A tyrosine on a loop of the target, an ASCH domain-containing protein from Fibrobacteraceae, lies where the heavy and light chains of an antibody Fv meet.

Target: MKTLTLSLKKQWFDKIKSGEKKEEYRENSEYWQRRLYRSMDANDAEFKNFDRLVFTLGYPNAGDKERRLVFKNPRIRIGTGRPEWGAEPGKQYFVITWED

Starting design: VH: QVQLQQPGAELVMPGASVKLSCKASGYTFTDYDMHWVKQRPGEGLEWIGEIDPEDGDTNDNQKFKGKATLTVDKSSSTAYMQLSSLTSEDSAVYYCARNKNEGHELRPMAYWGQGTSVTVSS VL: DIQMTQSPSSLSASLGGKVTITCKASQDIIGLLAWYQHKPGKGPRLLIHYASTLQPGIPSRFSGSGSGRDYSFSISNLEPVDIATYYCLQFLEGLTFGAGTKLELK

Backbone model:
Amino acid sequence: MKTLTLSLKKQWFDKIKSGEKKEEYRENSEYWQRRLYRSMDANDAEFKNFDRLVFTLGYPNAGDKERRLVFKNPRIRIGTGRPEWGAEPGKQYFVITWED
Amino acid sequence: QVQLQQPGAELVMPGASVKLSCKASGYTFTDYDMHWVKQRPGEGLEWIGEIDPEDGDTNDNQKFKGKATLTVDKSSSTAYMQLSSLTSEDSAVYYCARNKNEGHELRPMAYWGQGTSVTVSS
Amino acid sequence: DIQMTQSPSSLSASLGGKVTITCKASQDIIGLLAWYQHKPGKGPRLLIHYASTLQPGIPSRFSGSGSGRDYSFSISNLEPVDIATYYCLQFLEGLTFGAGTKLELK
Repeated sequence: MKTLTLSLKKQWFDKIKSGEKKEEYRENSEYWQRRLYRSMDANDAEFKNFDRLVFTLGYPNAGDKERRLVFKNPRIRIGTGRPEWGAEPGKQYFVITWED
Repeated sequence: QVQLQQPGAELVMPGASVKLSCKASGYTFTDYDMHWVKQRPGEGLEWIGEIDPEDGDTNDNQKFKGKATLTVDKSSSTAYMQLSSLTSEDSAVYYCARNKNEGHELRPMAYWGQGTSVTVSS
Repeated sequence: DIQMTQSPSSLSASLGGKVTITCKASQDIIGLLAWYQHKPGKGPRLLIHYASTLQPGIPSRFSGSGSGRDYSFSISNLEPVDIATYYCLQFLEGLTFGAGTKLELK
């Protein structure tokens, strides 16, 4: 099992927890490329295959369920996001979605 | 330009309480989490907890529940940690440290105060 | 809780030399590891985040690597200003520092 763990500011954590926000954004930076890509070959670029997505509010201790949201089968694409969910208009992100 | 100003030293009596301050400047105080870290003489660093200055919500290391209480004063951009029921085990340097954000993600502590040396006299 | 085993606890090295410090986590921490420099009388200084990414203003003679449970930190071309204690930090679940490595000059 391969887990993608992402920390969040409370504002966005709460919107995901309520079911309002259905995608999350990360900068298309070298760091996130390293976290998310299995291969960056221009002819064979491929994202890592994660089975589980965990959002954390801050750095909760193990077993703190109130500060964790757990989802299945995250998917990653490059695209723009929704301003009401914290994306800058027109800016490209790693867009992360998940199964409920 | 981010600065976290802490008093240099506190001398306190066993059984008393002390309230340590961390005055922030150079940024919007409520935009970032504040952490506290303990270091006993000759020992390593130990995380105490974190506080969100916007609403005062805390996430504490379970080891420090009942010992350390984290608060903020938004109007003065100051974070506080109260240590209660002081013993010699509480003699240490205490740091405040601000996180760094990357978009929506919280990064760990990036800016640190100079630390306050607390001495619990016998 | 995630335990961090940092090695060695101290080491002695010559100017211009290279040192390597390791941290081993009790479980996979998926690269969520930072390295700090700590000098007496000052707050710790963040050097590297996410195992290998240098903070702005940190010289390239500092480097980090690793994945899973096993992480390494190196300083090449040692300078007198590098005399300090170095700590790893895991930030997957809670925050746990390694015990530290004191670097001394031969």

Every structure and outcome here is computed; none is measured in an assay. Numbering runs sequentially along each chain. Binder residues are marked heavy or light, and all others, including that tyrosine, Y59, are the target's. Each candidate is made from and compared with the working design, the best so far.

Q: Is predicted binding preserved, improved or reduced following heavy H35→L, heavy E102→R and heavy L106→N?

A: Reduced. In CDR-H3, heavy L106 lies against S7, L8 and K9; asparagine trades that packing for contact with G58 and Y59. Heavy L35 still meets Y59, while heavy R102 grazes the like-charged K9. Lost packing or repulsion could be responsible, but neither is isolated.

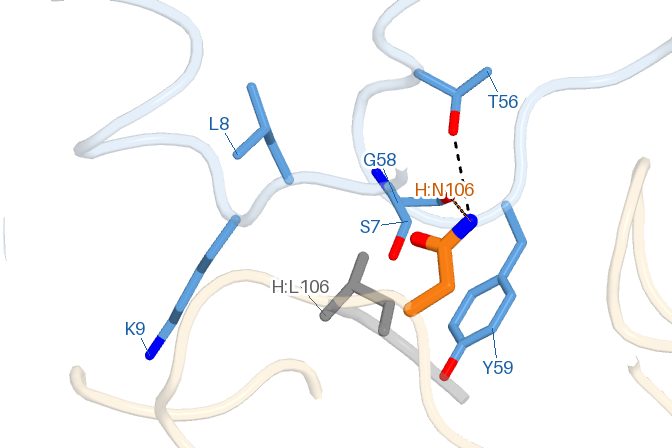
Heavy L106→N near S7, L8, K9, G58 and Y59, with the old side chain gray, the new one orange and target residues blue. Here and below, any dashes link polar atoms that lie close in one sampled model; the discussion ignores those that don't recur across predictions.

Q: Does light S52→K make the antibody a weaker binder?

A: No, predicted binding is about unchanged. This CDR-L2 serine hydrogen-bonds to R34, whereas lysine sets a like charge beside it. The contact apparently matters little, and serine stays.

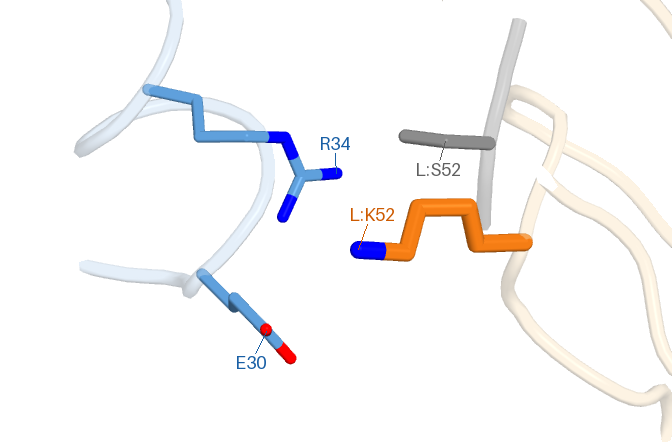
Light S52→K beside E30 and R34.

Q: Should light T53→N go into the affinity-maturation round?

A: Optional; modelled binding seems unaffected. A hydrogen bond to R34 gives way to packing against Y31, perhaps an even trade. The edit is left out.

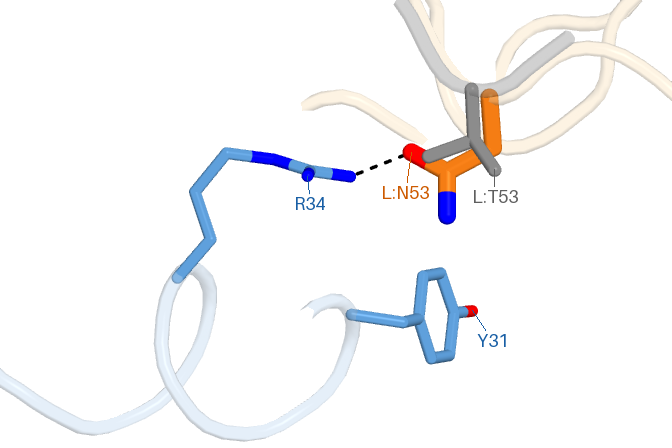
Light T53→N with Y31 and R34.

Q: Is binding preserved, improved or reduced following heavy D57→Q?

A: Preserved, in the prediction. Neutral glutamine gives up CDR-H2 salt bridges to K10 and R67, so these look dispensable, possibly because heavy D55 still pairs with K10. The working design keeps aspartate.

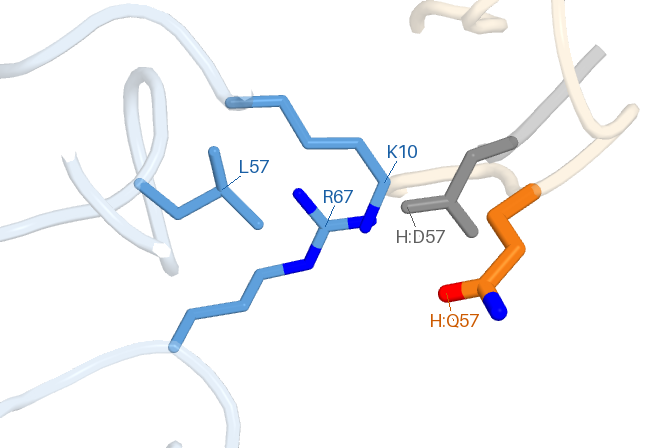
Heavy D57→Q near K10, L57 and R67.

Q: Does heavy L106→E make the antibody a weaker binder?

A: No, a stronger one is predicted, and the edit is carried forward. Glutamate leaves S7 and L8 to lie along K9, G58 and Y59, retaining the backbone hydrogen bond to Y59. Elsewhere, heavy D52 gains a salt bridge to K10. An acid plausibly suits these neighbouring lysines, although heavy E106 forms no salt bridge itself.

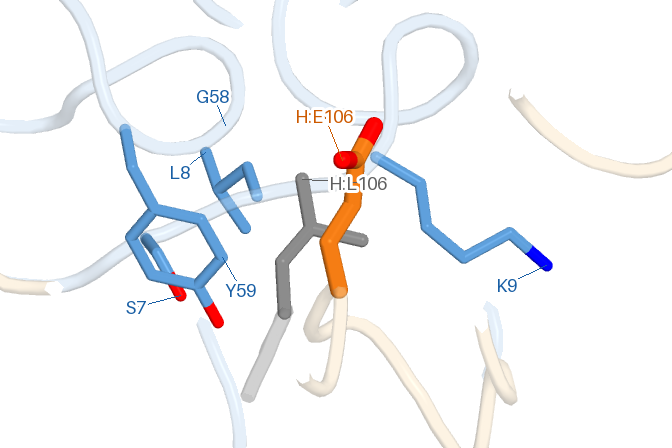
Heavy L106→E among S7, L8, K9, G58 and Y59.

Q: Should heavy E106→F go into the maturation round?

A: No; it seems to undermine predicted binding. The ring adds contact with L57, but the charge and the backbone hydrogen bond to Y59 disappear. Extra hydrophobic surface apparently fails to repay those losses.

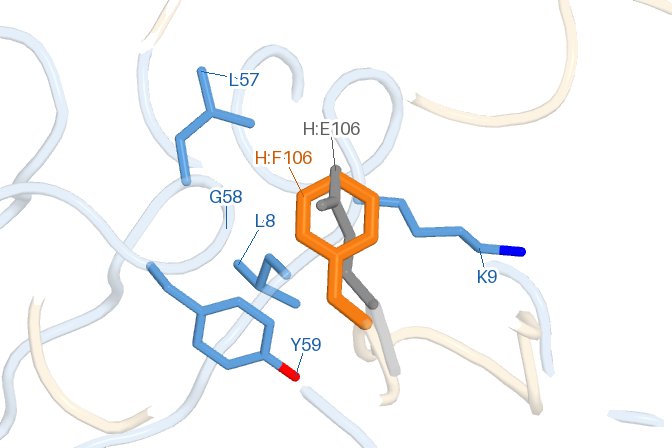
Heavy E106→F against K9, L57, G58 and Y59.

Q: Is computed binding preserved, improved or reduced following heavy D55→Y?

A: Reduced. Tyrosine merely rests against K10, where aspartate makes a salt bridge. The bridges from heavy D52 to K10 and heavy D57 to R67 also vanish. Despite new hydrogen bonds elsewhere, this basic patch seems to favor charge pairing.

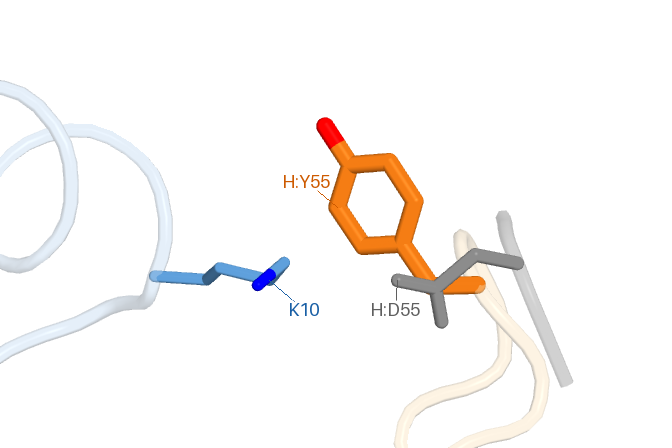
Heavy D55→Y beside K10.

Q: Do heavy N99→D, heavy E106→F and light I30→D weaken the binder?

A: No, expected binding is about the same, and none is kept. Heavy F106 spreads across S7 to K9 and L57 to Y59, while heavy D99 makes no lasting contact. Light D30 replaces packing on R35 with a salt bridge and loses a backbone bond to Y31. That bridge might offset the phenylalanine's cost.

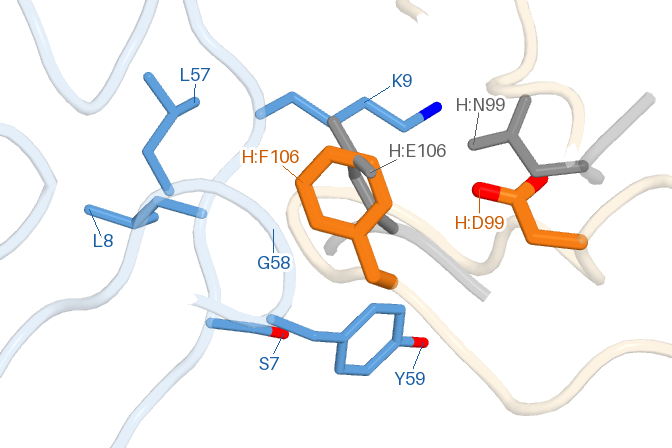
Heavy E106→F and heavy N99→D, with S7 to K9 and L57 to Y59.

Q: Should light Y50→D, light F91→M and light L95→M go forward?

A: No; together they lower predicted binding. Light D50 still meets Y31, and both methionines still meet Y59, so the contacts leave this unexplained. Aromatic rings may simply fit these tyrosines better.

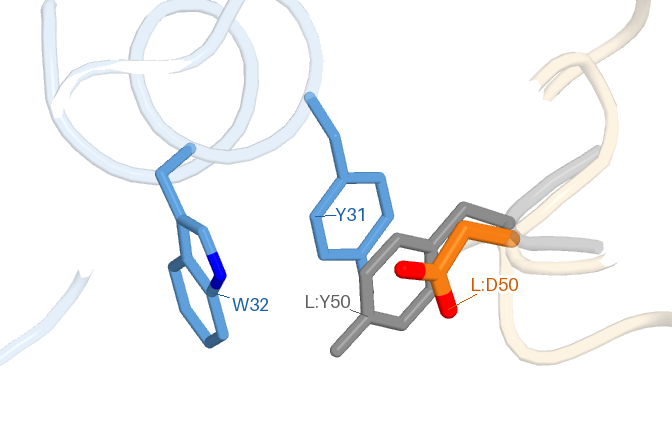
Light Y50→D near Y31 and W32.

Q: Is predicted binding preserved, improved or reduced following heavy E102→I, heavy H104→S and heavy R107→I?

A: Improved, and all three join the working design. Heavy I102 settles against E27, which glutamate may have repelled. Heavy S104 sheds histidine's contacts with Y25 and G86 but still touches W12 and hydrogen-bonds to E24 and the K9 backbone. Heavy I107, like the arginine, only brushes Y59. Heavy D31 gains a backbone bond to K9, and heavy P108 now meets Y59. No single edit can take the credit.

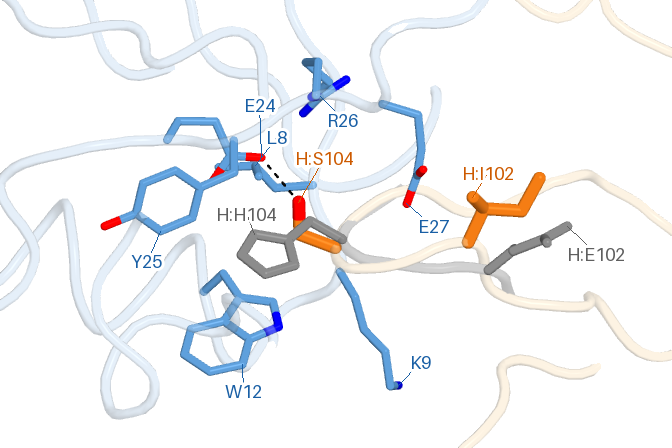
Heavy H104→S and heavy E102→I near K9, W12, E24 and E27.

Q: Do heavy G56→D, heavy E106→F and light L32→F weaken the binder?

A: Yes, it is predicted to be far weaker. Heavy F106 again loses the backbone bond to Y59; heavy D56 finds no steady partner, and light F32 only skims the surface. Contacts from heavy D31 to K9, heavy D57 to K10 and heavy I102 to E27 also lapse, suggesting a wider disturbance.

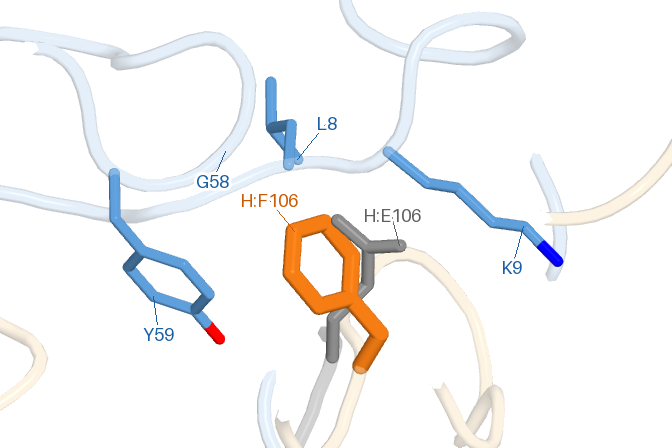
Heavy E106→F with L8, K9, G58 and Y59.

Q: Should heavy G103→D, heavy E106→F and light F91→Y enter the maturation round?

A: Optional; computed binding seems unaffected, so they are left out. The pose shifts, and heavy D103 reaches E27, S29 and W32, which glycine does not. Heavy F106 keeps the backbone bond to Y59, and light Y91 stays against that residue. However, heavy I102 leaves E27, and heavy S104 loses W12 and its K9 backbone bond. Gains and losses may cancel.

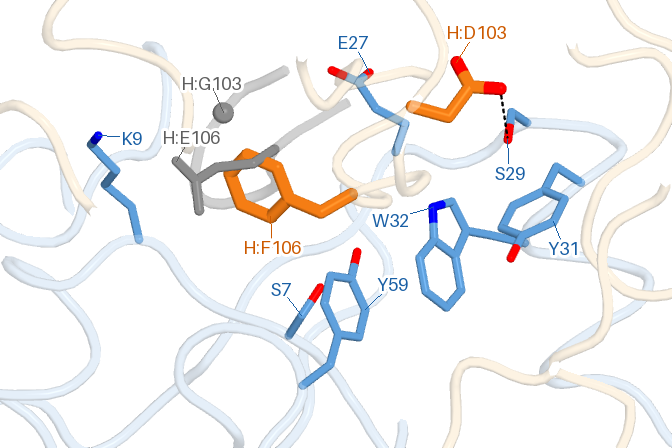
Heavy E106→F and heavy G103→D near K9, E27, S29, W32 and Y59.

Q: Is modelled binding preserved, improved or reduced following heavy Y32→R, heavy P108→T and light E93→S?

A: Greatly reduced. Light S93 exchanges the R68 salt bridge and A62 packing for a hydrogen bond to the P60 backbone. Heavy T108 adds a hydrogen bond to Y59, and heavy R32 scarcely reaches K9. Backbone bonds to K9 and the heavy E105 bridge to R26 disappear. These losses plausibly outweigh the new contacts.

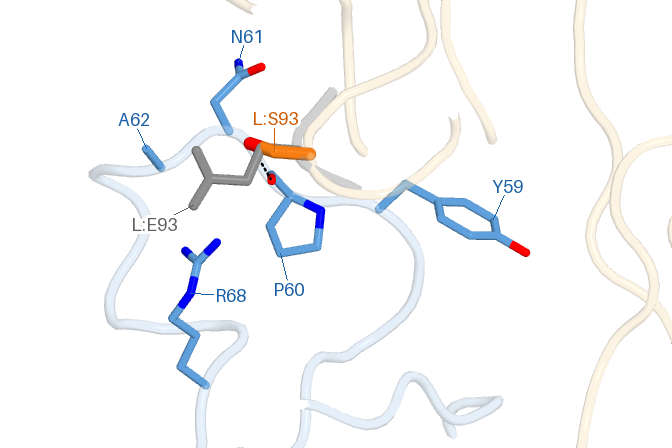
Light E93→S near P60, A62 and R68.

Q: Do heavy S104→Y, light Y50→M and light L95→M weaken the binder?

A: Yes, predicted binding is far weaker. No reliable pose emerges, so the new contacts are unknown. Tyrosine might crowd the serine's place by W12 and E24, but the methionines also replace partners of Y31 and Y59.

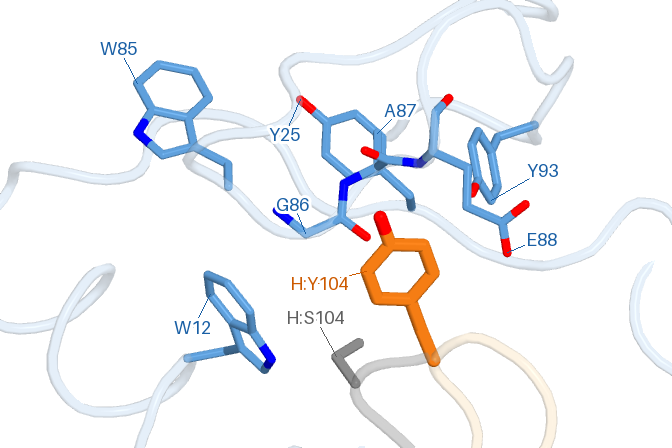
Heavy S104→Y, laid onto the earlier design's pose, near W12, Y25, W85 and G86.

Q: Should heavy Y32→F, heavy E105→D and light E93→S go forward?

A: No; they seem to undermine computed binding. The shorter heavy D105 keeps the R26 salt bridge but no longer reaches W32. Light S93 again forfeits R68, heavy F32 stays marginal, and heavy E106 loses its backbone bond to Y59. The reach of either replaced glutamate may matter.

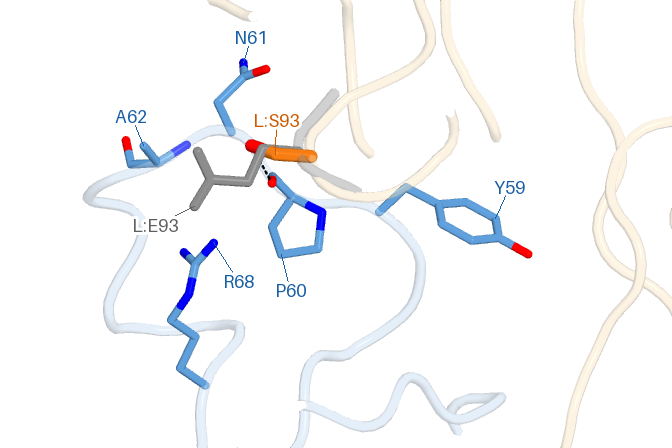
Light E93→S beside P60, N61, A62 and R68.

Q: Is predicted binding preserved, improved or reduced following heavy D33→E, light G31→I and light Y50→P?

A: Sharply reduced. Heavy E33 gains a salt bridge to K9, but heavy D55 and heavy D57 both lose theirs to K10. Light I31 only grazes R34, and light P50 still meets Y31. Releasing K10 could explain the drop, as could proline straining CDR-L2.

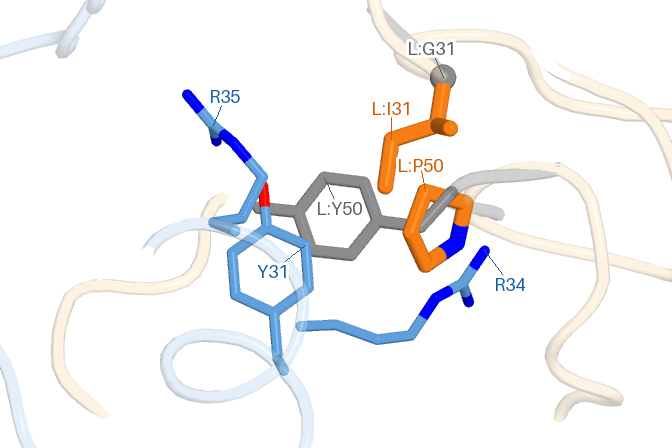
Light Y50→P and light G31→I near Y31, R34 and R35, with the old binder laid onto the new pose.

The best design overall carries heavy E102→I, heavy H104→S, heavy L106→E and heavy R107→I, and is predicted to bind far better than the start.

Final design: VH: QVQLQQPGAELVMPGASVKLSCKASGYTFTDYDMHWVKQRPGEGLEWIGEIDPEDGDTNDNQKFKGKATLTVDKSSSTAYMQLSSLTSEDSAVYYCARNKNIGSEEIPMAYWGQGTSVTVSS VL: DIQMTQSPSSLSASLGGKVTITCKASQDIIGLLAWYQHKPGKGPRLLIHYASTLQPGIPSRFSGSGSGRDYSFSISNLEPVDIATYYCLQFLEGLTFGAGTKLELK

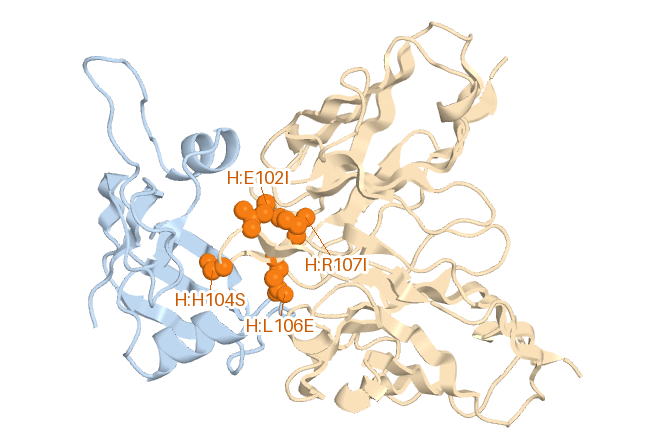
The final complex, with the target pale blue, the binder pale orange and side chains that differ from the start as orange spheres.

The predictions favor acids facing this target's basic residues. The clearest cases are glutamate at heavy 106, beside K9, and aspartate at heavy 55, paired with K10. Combined edits also suggest keeping heavy E105 for R26 and W32, and light E93 for R68. Serine at heavy 104 and isoleucines at heavy 102 and 107 are favored as a set. Nonpolar and aromatic side chains cover the target's tyrosines: heavy P108, light F91 and light L95 at Y59, and light Y50 at Y31.

Light 52, light 53 and heavy 57 tolerate the edits tried. The predictions advise against tyrosine at heavy 55, phenylalanine at heavy 106, and combinations that leave K10 or R68 without an acidic partner, even when they add contacts elsewhere.